# Fitting an antibody around a tryptophan on a mycobacterial anti-sigma factor

A tryptophan sits on a β-strand of our target, its broad indole ring surrounded by small polar and charged side chains. The protein is an anti-sigma regulatory factor from Mycobacteriaceae, and the binder was an antibody Fv with a heavy chain (HC) and a light chain (LC).

Target sequence: MSEHAIDVMTGPDTLAVIQETLESAWAEEEVSEHTKMCIELAVSEIGTNIIAYSGDGRPVRLRMVVDVRPESVAVSFTDDGHPAEVDLARITMADEAAESGRGLALAHRVLDELSYWRDQKGNHWTLTRRRSE

Starting design: VH: DVQLQESGPSLVKPSQTLSLTCSVTGDSSYLPLWSWIRKFPGNRLEYMGYVDLDDDPYYNPSLKSRISITRDTSKNQYYLDLNSVTTEDTATYYCANLDSGYWGQGTLVTVSA VL: DIVLTQSPATLSVTPGNSVSLSCRASQSVYSNLHWYQQKSHESPRLLIKFALIRESGIPSRFSGSGSGTDFTLSINSVETEDFGMYFCQQQYDAPATFGGGTKLEIK

Backbone model:
Amino acid sequence: MSEHAIDVMTGPDTLAVIQETLESAWAEEEVSEHTKMCIELAVSEIGTNIIAYSGDGRPVRLRMVVDVRPESVAVSFTDDGHPAEVDLARITMADEAAESGRGLALAHRVLDELSYWRDQKGNHWTLTRRRSE
Amino acid sequence: DVQLQESGPSLVKPSQTLSLTCSVTGDSSYLPLWSWIRKFPGNRLEYMGYVDLDDDPYYNPSLKSRISITRDTSKNQYYLDLNSVTTEDTATYYCANLDSGYWGQGTLVTVSA
Amino acid sequence: DIVLTQSPATLSVTPGNSVSLSCRASQSVYSNLHWYQQKSHESPRLLIKFALIRESGIPSRFSGSGSGTDFTLSINSVETEDFGMYFCQQQYDAPATFGGGTKLEIK
């Protein structure tokens, strides 16, 4: 579990570090290409949201854990930024910035479980997909 | 699949400690957030708190001085202790996993002299 | 705490008709609002996540709308199995909270 994890302050290289951590998990576990693609897509959407918005332009402390199990893959994020300001209703607005919330809808579509909550330690995200074969 | 079941007393006297157990079956070792939620007469739901894989609990501030949530991974069980109960703690108690949406069937606990 | 206020408290409907259930938050939760159904003697069942996204296995007659502070759960052509309690829930900021519920009953 903890051997496929990061704990960093966010910055320009953080998405690359996230992807490298996923690749390390894939190198140690046999995961189908379809499952990898779904997890990587969802992780990119949620990770981008945290890096770009959680600190209002300032770095936040980001922890990510990748857990590959026989029946599923789970990724968790924790960050100490502001509450997530995802507004899916703006997807239907006809202005040039109608992409807010599309990443969350996409992540939800490719995952079996996507959860968000906030407590005293900050924001928490959990992304889970069952492994097909 | 993961299944949850609450167990414990159905009747507790005022001033005592209410102790409940959540027994979990299925592959659940990767799931971090084991929560307790209660439903009062009149259908009001209250989120009580959770314990995660790091043994860091979160407690609803309304209960913080009275509540304890712990786990025993060797038994795949999670526990709720609520101290100094009153009749206002009469409710149906659920264990649930917030991440996966798994809920137990609930257990009614009545606090009565 | 973020207070979720549901209305009406009880909604009587003839099967086949459509209904809308309201949830209002005391502050913006953006799209971080979820809808549950609870039938008598059953555990809550998640219907809608993030205000808009229907969970797998939930019939298409259920839909969610709204963001910010005002949210609606709509049920087109209510069926007899739909009667029960409906709750909105947020975990946008701690502690997680639930609305007071709307009882959907046969008219």

All structures and outcomes were computed by predicting and comparing interfaces, and none was measured. Each mutant was made from the parent, the best design up to that point. Binder residues carry HC or LC, target residues carry no chain label, and numbering runs sequentially along each chain.

## 1. LC Y30W/S31T

LC Tyr30 lay against Glu85, while LC Ser31 hydrogen-bonded to the backbone of Val86 and Leu88. Enlarging both was probably a neutral change for predicted binding, and the parent stayed. The tryptophan also reached Asp87, and the threonine kept the backbone bonds, so this target loop seemed to be held much as before.

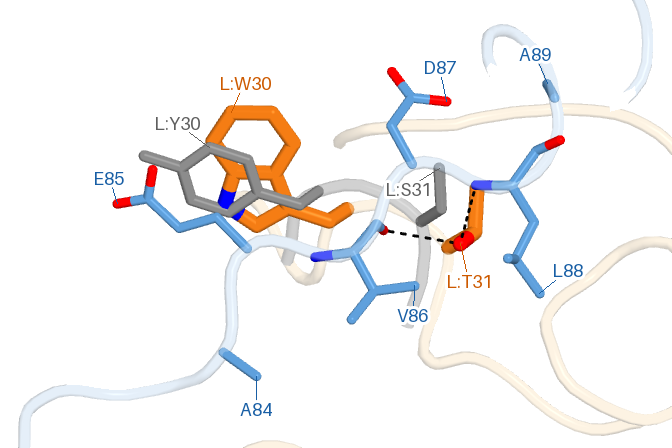
LC Y30W/S31T beside Glu85 through Leu88, with old side chains gray, new ones orange and target residues blue. These views use one predicted model apiece and draw its polar contacts as dashes; some don't hold up in repeat predictions, and the text doesn't count them.

## 2. LC N32S/F50Y

LC Asn32 touched Tyr116, and LC Phe50 nestled among Leu88, Leu114 and Tyr116. The pair appeared to impair modelled binding and was dropped. No reliable structure emerged. Serine may have been too short, or the added hydroxyl unwelcome among leucines.

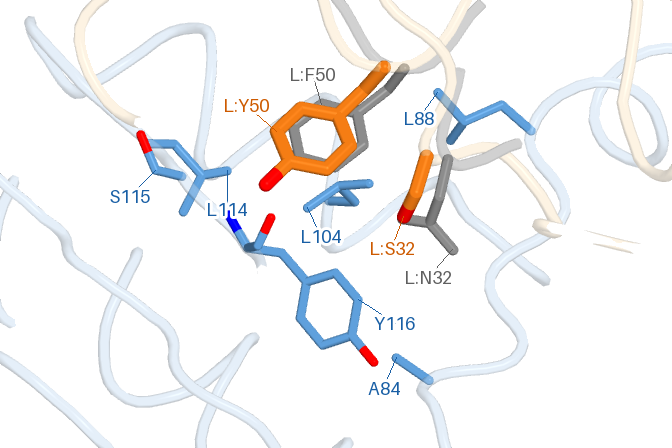
LC N32S/F50Y laid onto the parent's pose, near Leu88, Leu114 and Tyr116.

## 3. HC D52L

HC Asp52 formed a salt bridge with Lys121. With leucine there, the complex was predicted to form far less readily, so the parent stood. The mutant could not be placed with confidence, but this parent's pose plausibly depended on the charge pair.

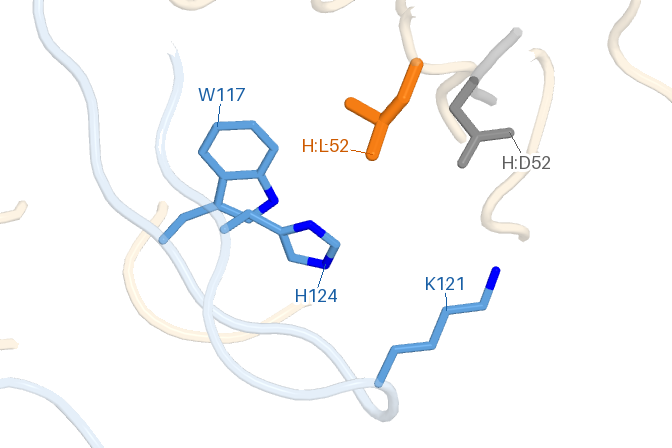
HC D52L with Trp117, Lys121 and His124.

## 4. HC Y50T/L98E

HC Tyr50 rested on Asp119 and hydrogen-bonded to it, whereas HC Leu98 had no consistent target partner. These edits greatly weakened predicted binding and were discarded. The geometry was uncertain: threonine may have fallen short of Asp119, or the new charge may have disturbed the antibody's own loop.

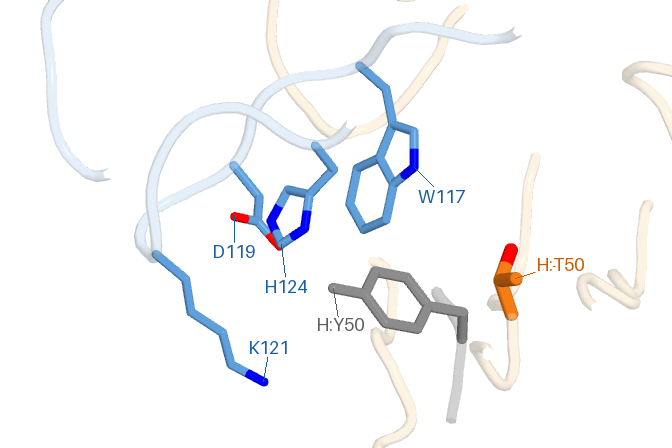
HC Y50T with Trp117, Asp119 and His124.

## 5. HC Y30L/P32V

HC Tyr30 leaned on Ala74 and Thr128, and HC Pro32 made no lasting contact. Two aliphatic replacements gave what was probably a better binder in the model, and it became the parent.

The pose shifted. HC Leu30 lay against Asp112, Thr128, Arg129 and Arg130, and HC Val32 met Thr126. New hydrogen bonds involving backbone atoms tied HC Ser29 to Arg69 and Ser72, and HC Leu31 to Arg69. Losses included the HC Asp52 bridge to Lys121 and the LC Ser31 backbone bond to Val86. A smaller side chain and a freer backbone may have let the loop settle, though neither edit can be credited alone.

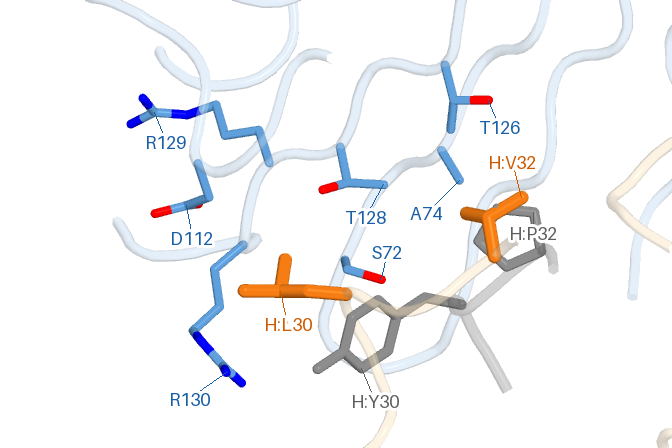
HC Y30L/P32V near Asp112, Thr126, Thr128 and Arg130, with the old binder laid onto the new pose.

## 6. HC L53V/LC Y30R

HC Leu53 covered a patch made of Val65, Asp67, Ala74, Val75 and Ser76, while LC Tyr30 only grazed Glu85 and Val86. The edits appeared to impair computed binding severely and were not kept. No dependable pose was found. Valine's shorter reach is a plausible cause, but the arginine could also have contributed.

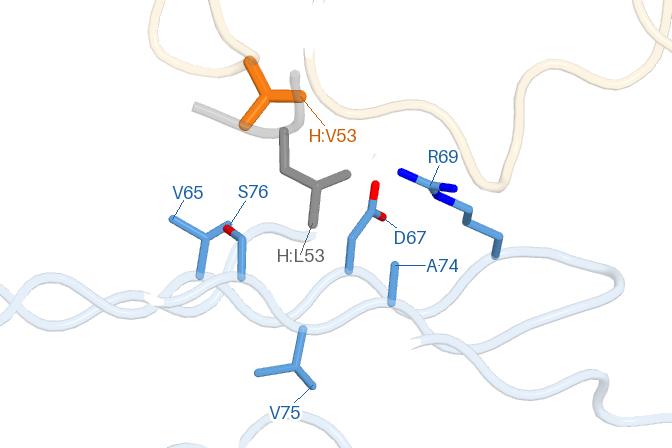
HC L53V with Val65, Asp67 and Ala74 through Ser76.

## 7. HC L53G/LC Y30N

The same leucine on the strand patch became glycine, and the tyrosine near Glu85 became asparagine. This complex was expected to form far less readily, and the parent remained. LC Asn30 bonded to the Ala84 backbone and LC Lys49 gained a salt bridge with Glu113, but HC Gly53 held nothing steadily. The polar gains apparently could not repay the lost packing.

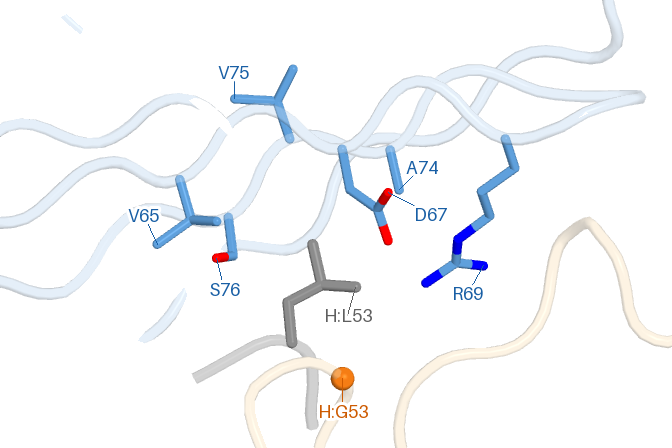
HC L53G with Val65, Asp67 and Ala74 through Ser76.

## 8. HC D99Q/S100H

HC Asp99 hydrogen-bonded to Ser115, and HC Ser100 had no regular partner. Together the edits strengthened predicted binding, giving a new parent. Both new side chains touched Glu113, and the histidine hydrogen-bonded to it, although LC contacts with Leu88 and Thr92 slipped away. Trading a negative charge for hydrogen-bond donors likely suited this acidic spot.

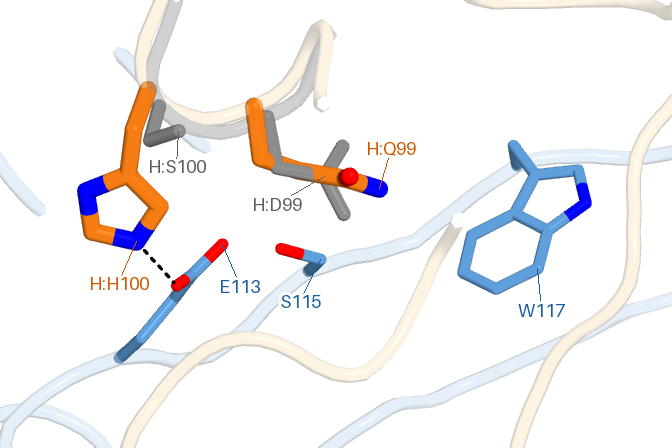
HC D99Q/S100H with Glu113, Ser115 and Trp117.

## 9. HC V32H/D56W

HC Val32 touched Thr126, and HC Asp56 made salt bridges with Arg63 and Lys121. Putting rings at both positions probably made a worse binder, by prediction, and the parent was retained. The histidine still met Thr126 and the tryptophan lay on Lys121, but the bridges vanished and HC Leu30 and HC Leu53 lost some packing. Lost charge pairing is a likely cause, perhaps compounded by bulk.

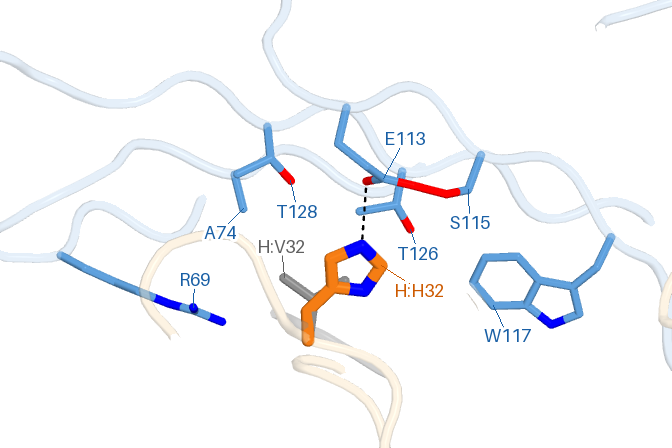
HC V32H with Ala74, Thr126 and Thr128.

## 10. HC L33I

HC Leu33 sat against Trp117. Swapping it for its isomer appeared to have no real effect on modelled binding, so leucine stayed. Isoleucine touched the same tryptophan, suggesting that either hydrophobic shape would serve.

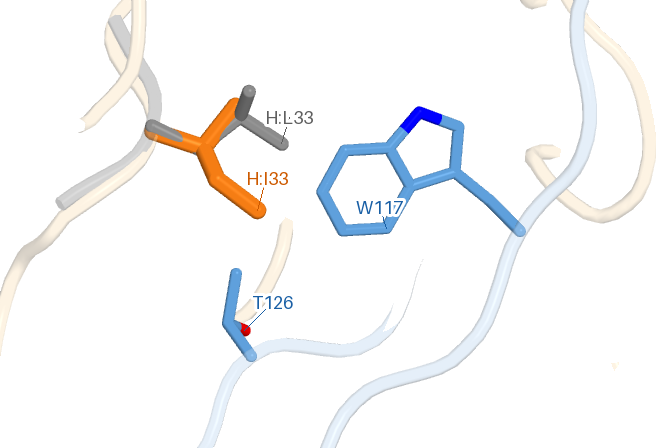
HC L33I with Trp117 and Thr126.

## 11. HC L33I/LC D93W

The same swap beside Trp117 was joined by an edit to LC Asp93, which only brushed Arg118 and Asp119. With both, the complex was predicted to form less readily, and neither was kept. HC Ile33 still met Trp117, and LC Trp93 rested on Arg118. Since HC L33I alone was neutral, LC D93W was the likely culprit, perhaps because it removed a negative charge near the arginine.

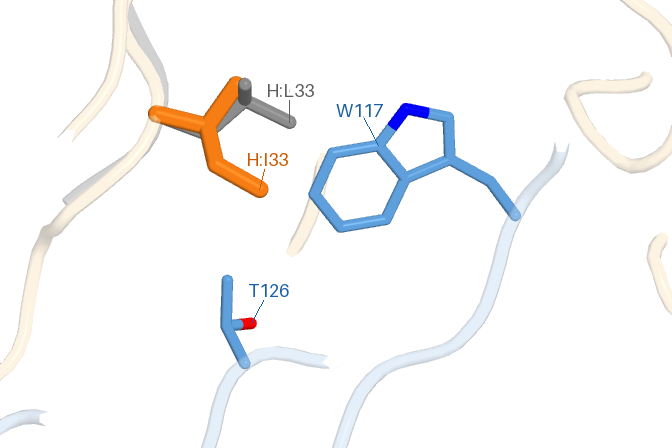
The HC L33I edit of this pair, with Trp117 and Thr126.

## 12. HC V32P/Y50E

HC Val32 contacted Thr126, and HC Tyr50 hydrogen-bonded to Trp117 and Asp119. Proline and glutamate in their places sharply weakened computed binding, leaving the parent unchanged. There was no trustworthy pose to inspect. Glutamate could have repelled Asp119, and restoring proline could have undone the loop's newer fit.

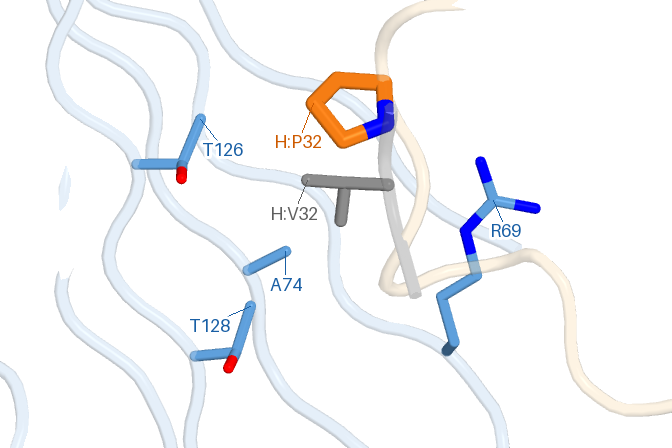
HC V32P with Arg69, Ala74, Thr126 and Thr128.

## 13. HC V32I

HC Val32, on Thr126, grew by one carbon. The prediction was a probably neutral change, and valine was kept. Isoleucine additionally reached Ala74 and Thr128, so there seemed to be room for it, but the wider contact brought no evident benefit.

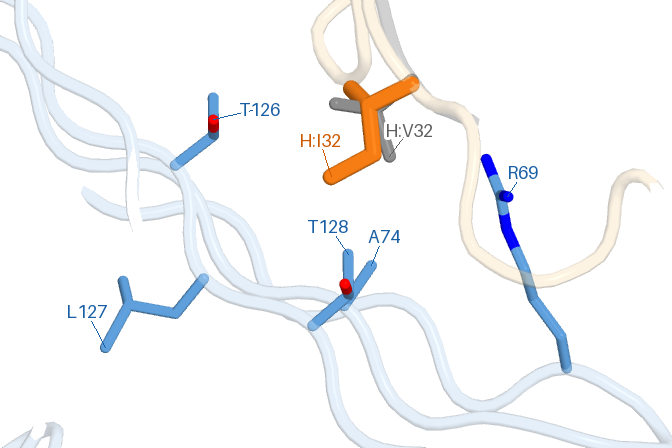
HC V32I with Ala74, Thr126 and Thr128.

## 14. LC A94M

LC Ala94 touched Asp119 and paired backbone to backbone with Arg118. Methionine appeared to improve predicted binding and was carried forward. It kept that bond while spreading over Trp117, Arg118 and Asp119, and HC Tyr50 gained a hydrogen bond to His124. The long, flexible side chain likely filled space beside the tryptophan that alanine could not reach.

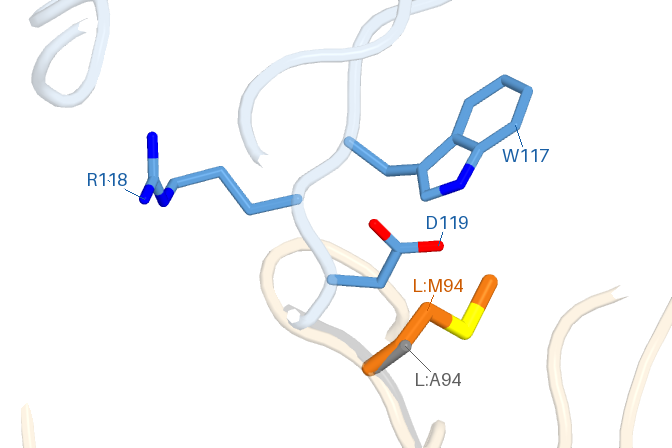
LC A94M with Trp117, Arg118 and Asp119.

## 15. HC L53T/Y58D

HC Leu53 lay across Asp67 and Ala74 through Ser76, and HC Tyr58 covered Asp119 and Gln120. After these edits, the complex was expected to form far less readily, so they were dropped. HC Thr53 lost hold of the patch, HC Asp58 sat close to the like-charged Asp119, and HC Ser29 lost bonds to Ser72 and Arg130. Lost packing and repulsion may both have mattered.

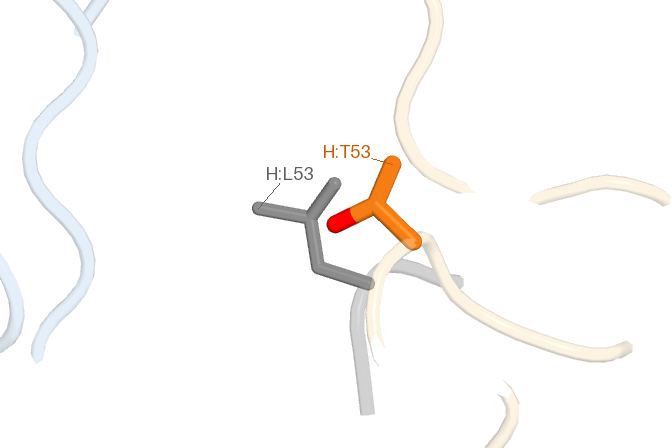
HC L53T, with the old binder laid onto the new pose.

## 16. HC D52L

In this parent, HC Asp52 merely skimmed Trp117. Leucine left predicted binding about as it was, and the parent stayed. It packed against Trp117, while a few other contacts faded, including the HC Tyr50 bond to His124. The same edit had been very costly in mutant 3, probably because the aspartate then bridged to Lys121, a role it lost when the pose shifted.

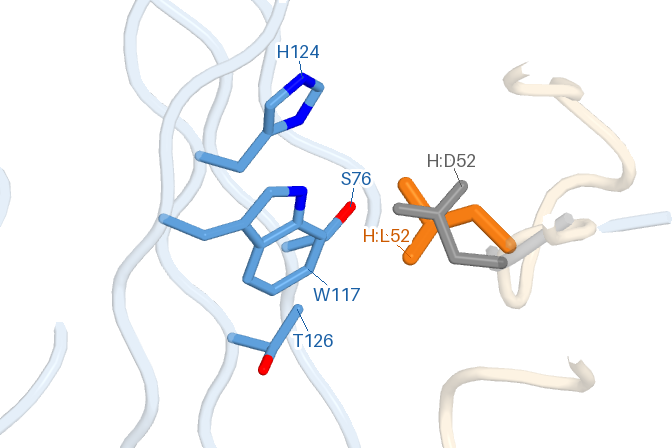
HC D52L with Ser76, Trp117, His124 and Thr126.

## The resulting design

Mutant 14 was the best overall and was predicted to bind far better than the start. It carried HC Y30L/P32V/D99Q/S100H and LC A94M.

Final design: VH: DVQLQESGPSLVKPSQTLSLTCSVTGDSSLLVLWSWIRKFPGNRLEYMGYVDLDDDPYYNPSLKSRISITRDTSKNQYYLDLNSVTTEDTATYYCANLQHGYWGQGTLVTVSA VL: DIVLTQSPATLSVTPGNSVSLSCRASQSVYSNLHWYQQKSHESPRLLIKFALIRESGIPSRFSGSGSGTDFTLSINSVETEDFGMYFCQQQYDMPATFGGGTKLEIK

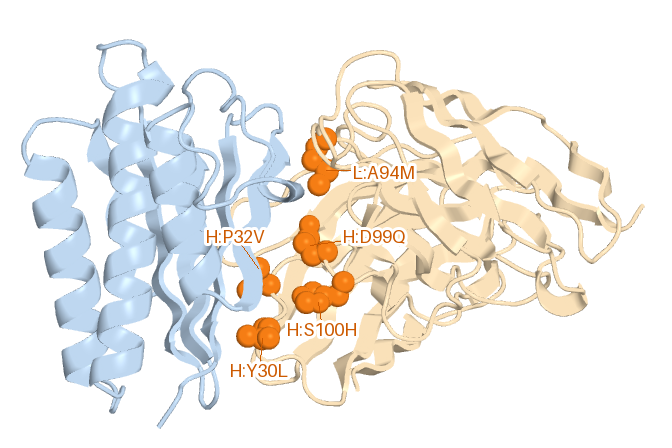
The whole final complex, with the target pale blue, the binder pale orange and side chains that differ from the start as orange spheres.

## What this target wants

The predictions favored hydrophobic side chains around Trp117: leucine or isoleucine at HC 33, methionine at LC 94, and a tyrosine at HC 50 that could also hydrogen-bond to Asp119 and His124. On the neighboring strands, they favored leucine at HC 30 together with valine or isoleucine at HC 32, and leucine's full reach at HC 53.

Around that core, they favored complementary polar groups, with HC Asp54 and HC Asp56 facing Arg63, the latter also holding Lys121, and the backbones of LC 92 and LC 94 paired with Arg118. HC Gln99 and HC His100 helped as a pair, although their Glu113 contacts were not evident in the final model.

The predictions disfavored mutants that shortened HC 53, replaced HC Tyr50, put an acid beside Asp119, or traded the aspartates at HC 56 or LC 93 for tryptophan. All of these came with a second edit, so individual blame remains an inference. As HC 52 showed, a position's needs could also change once the pose moved.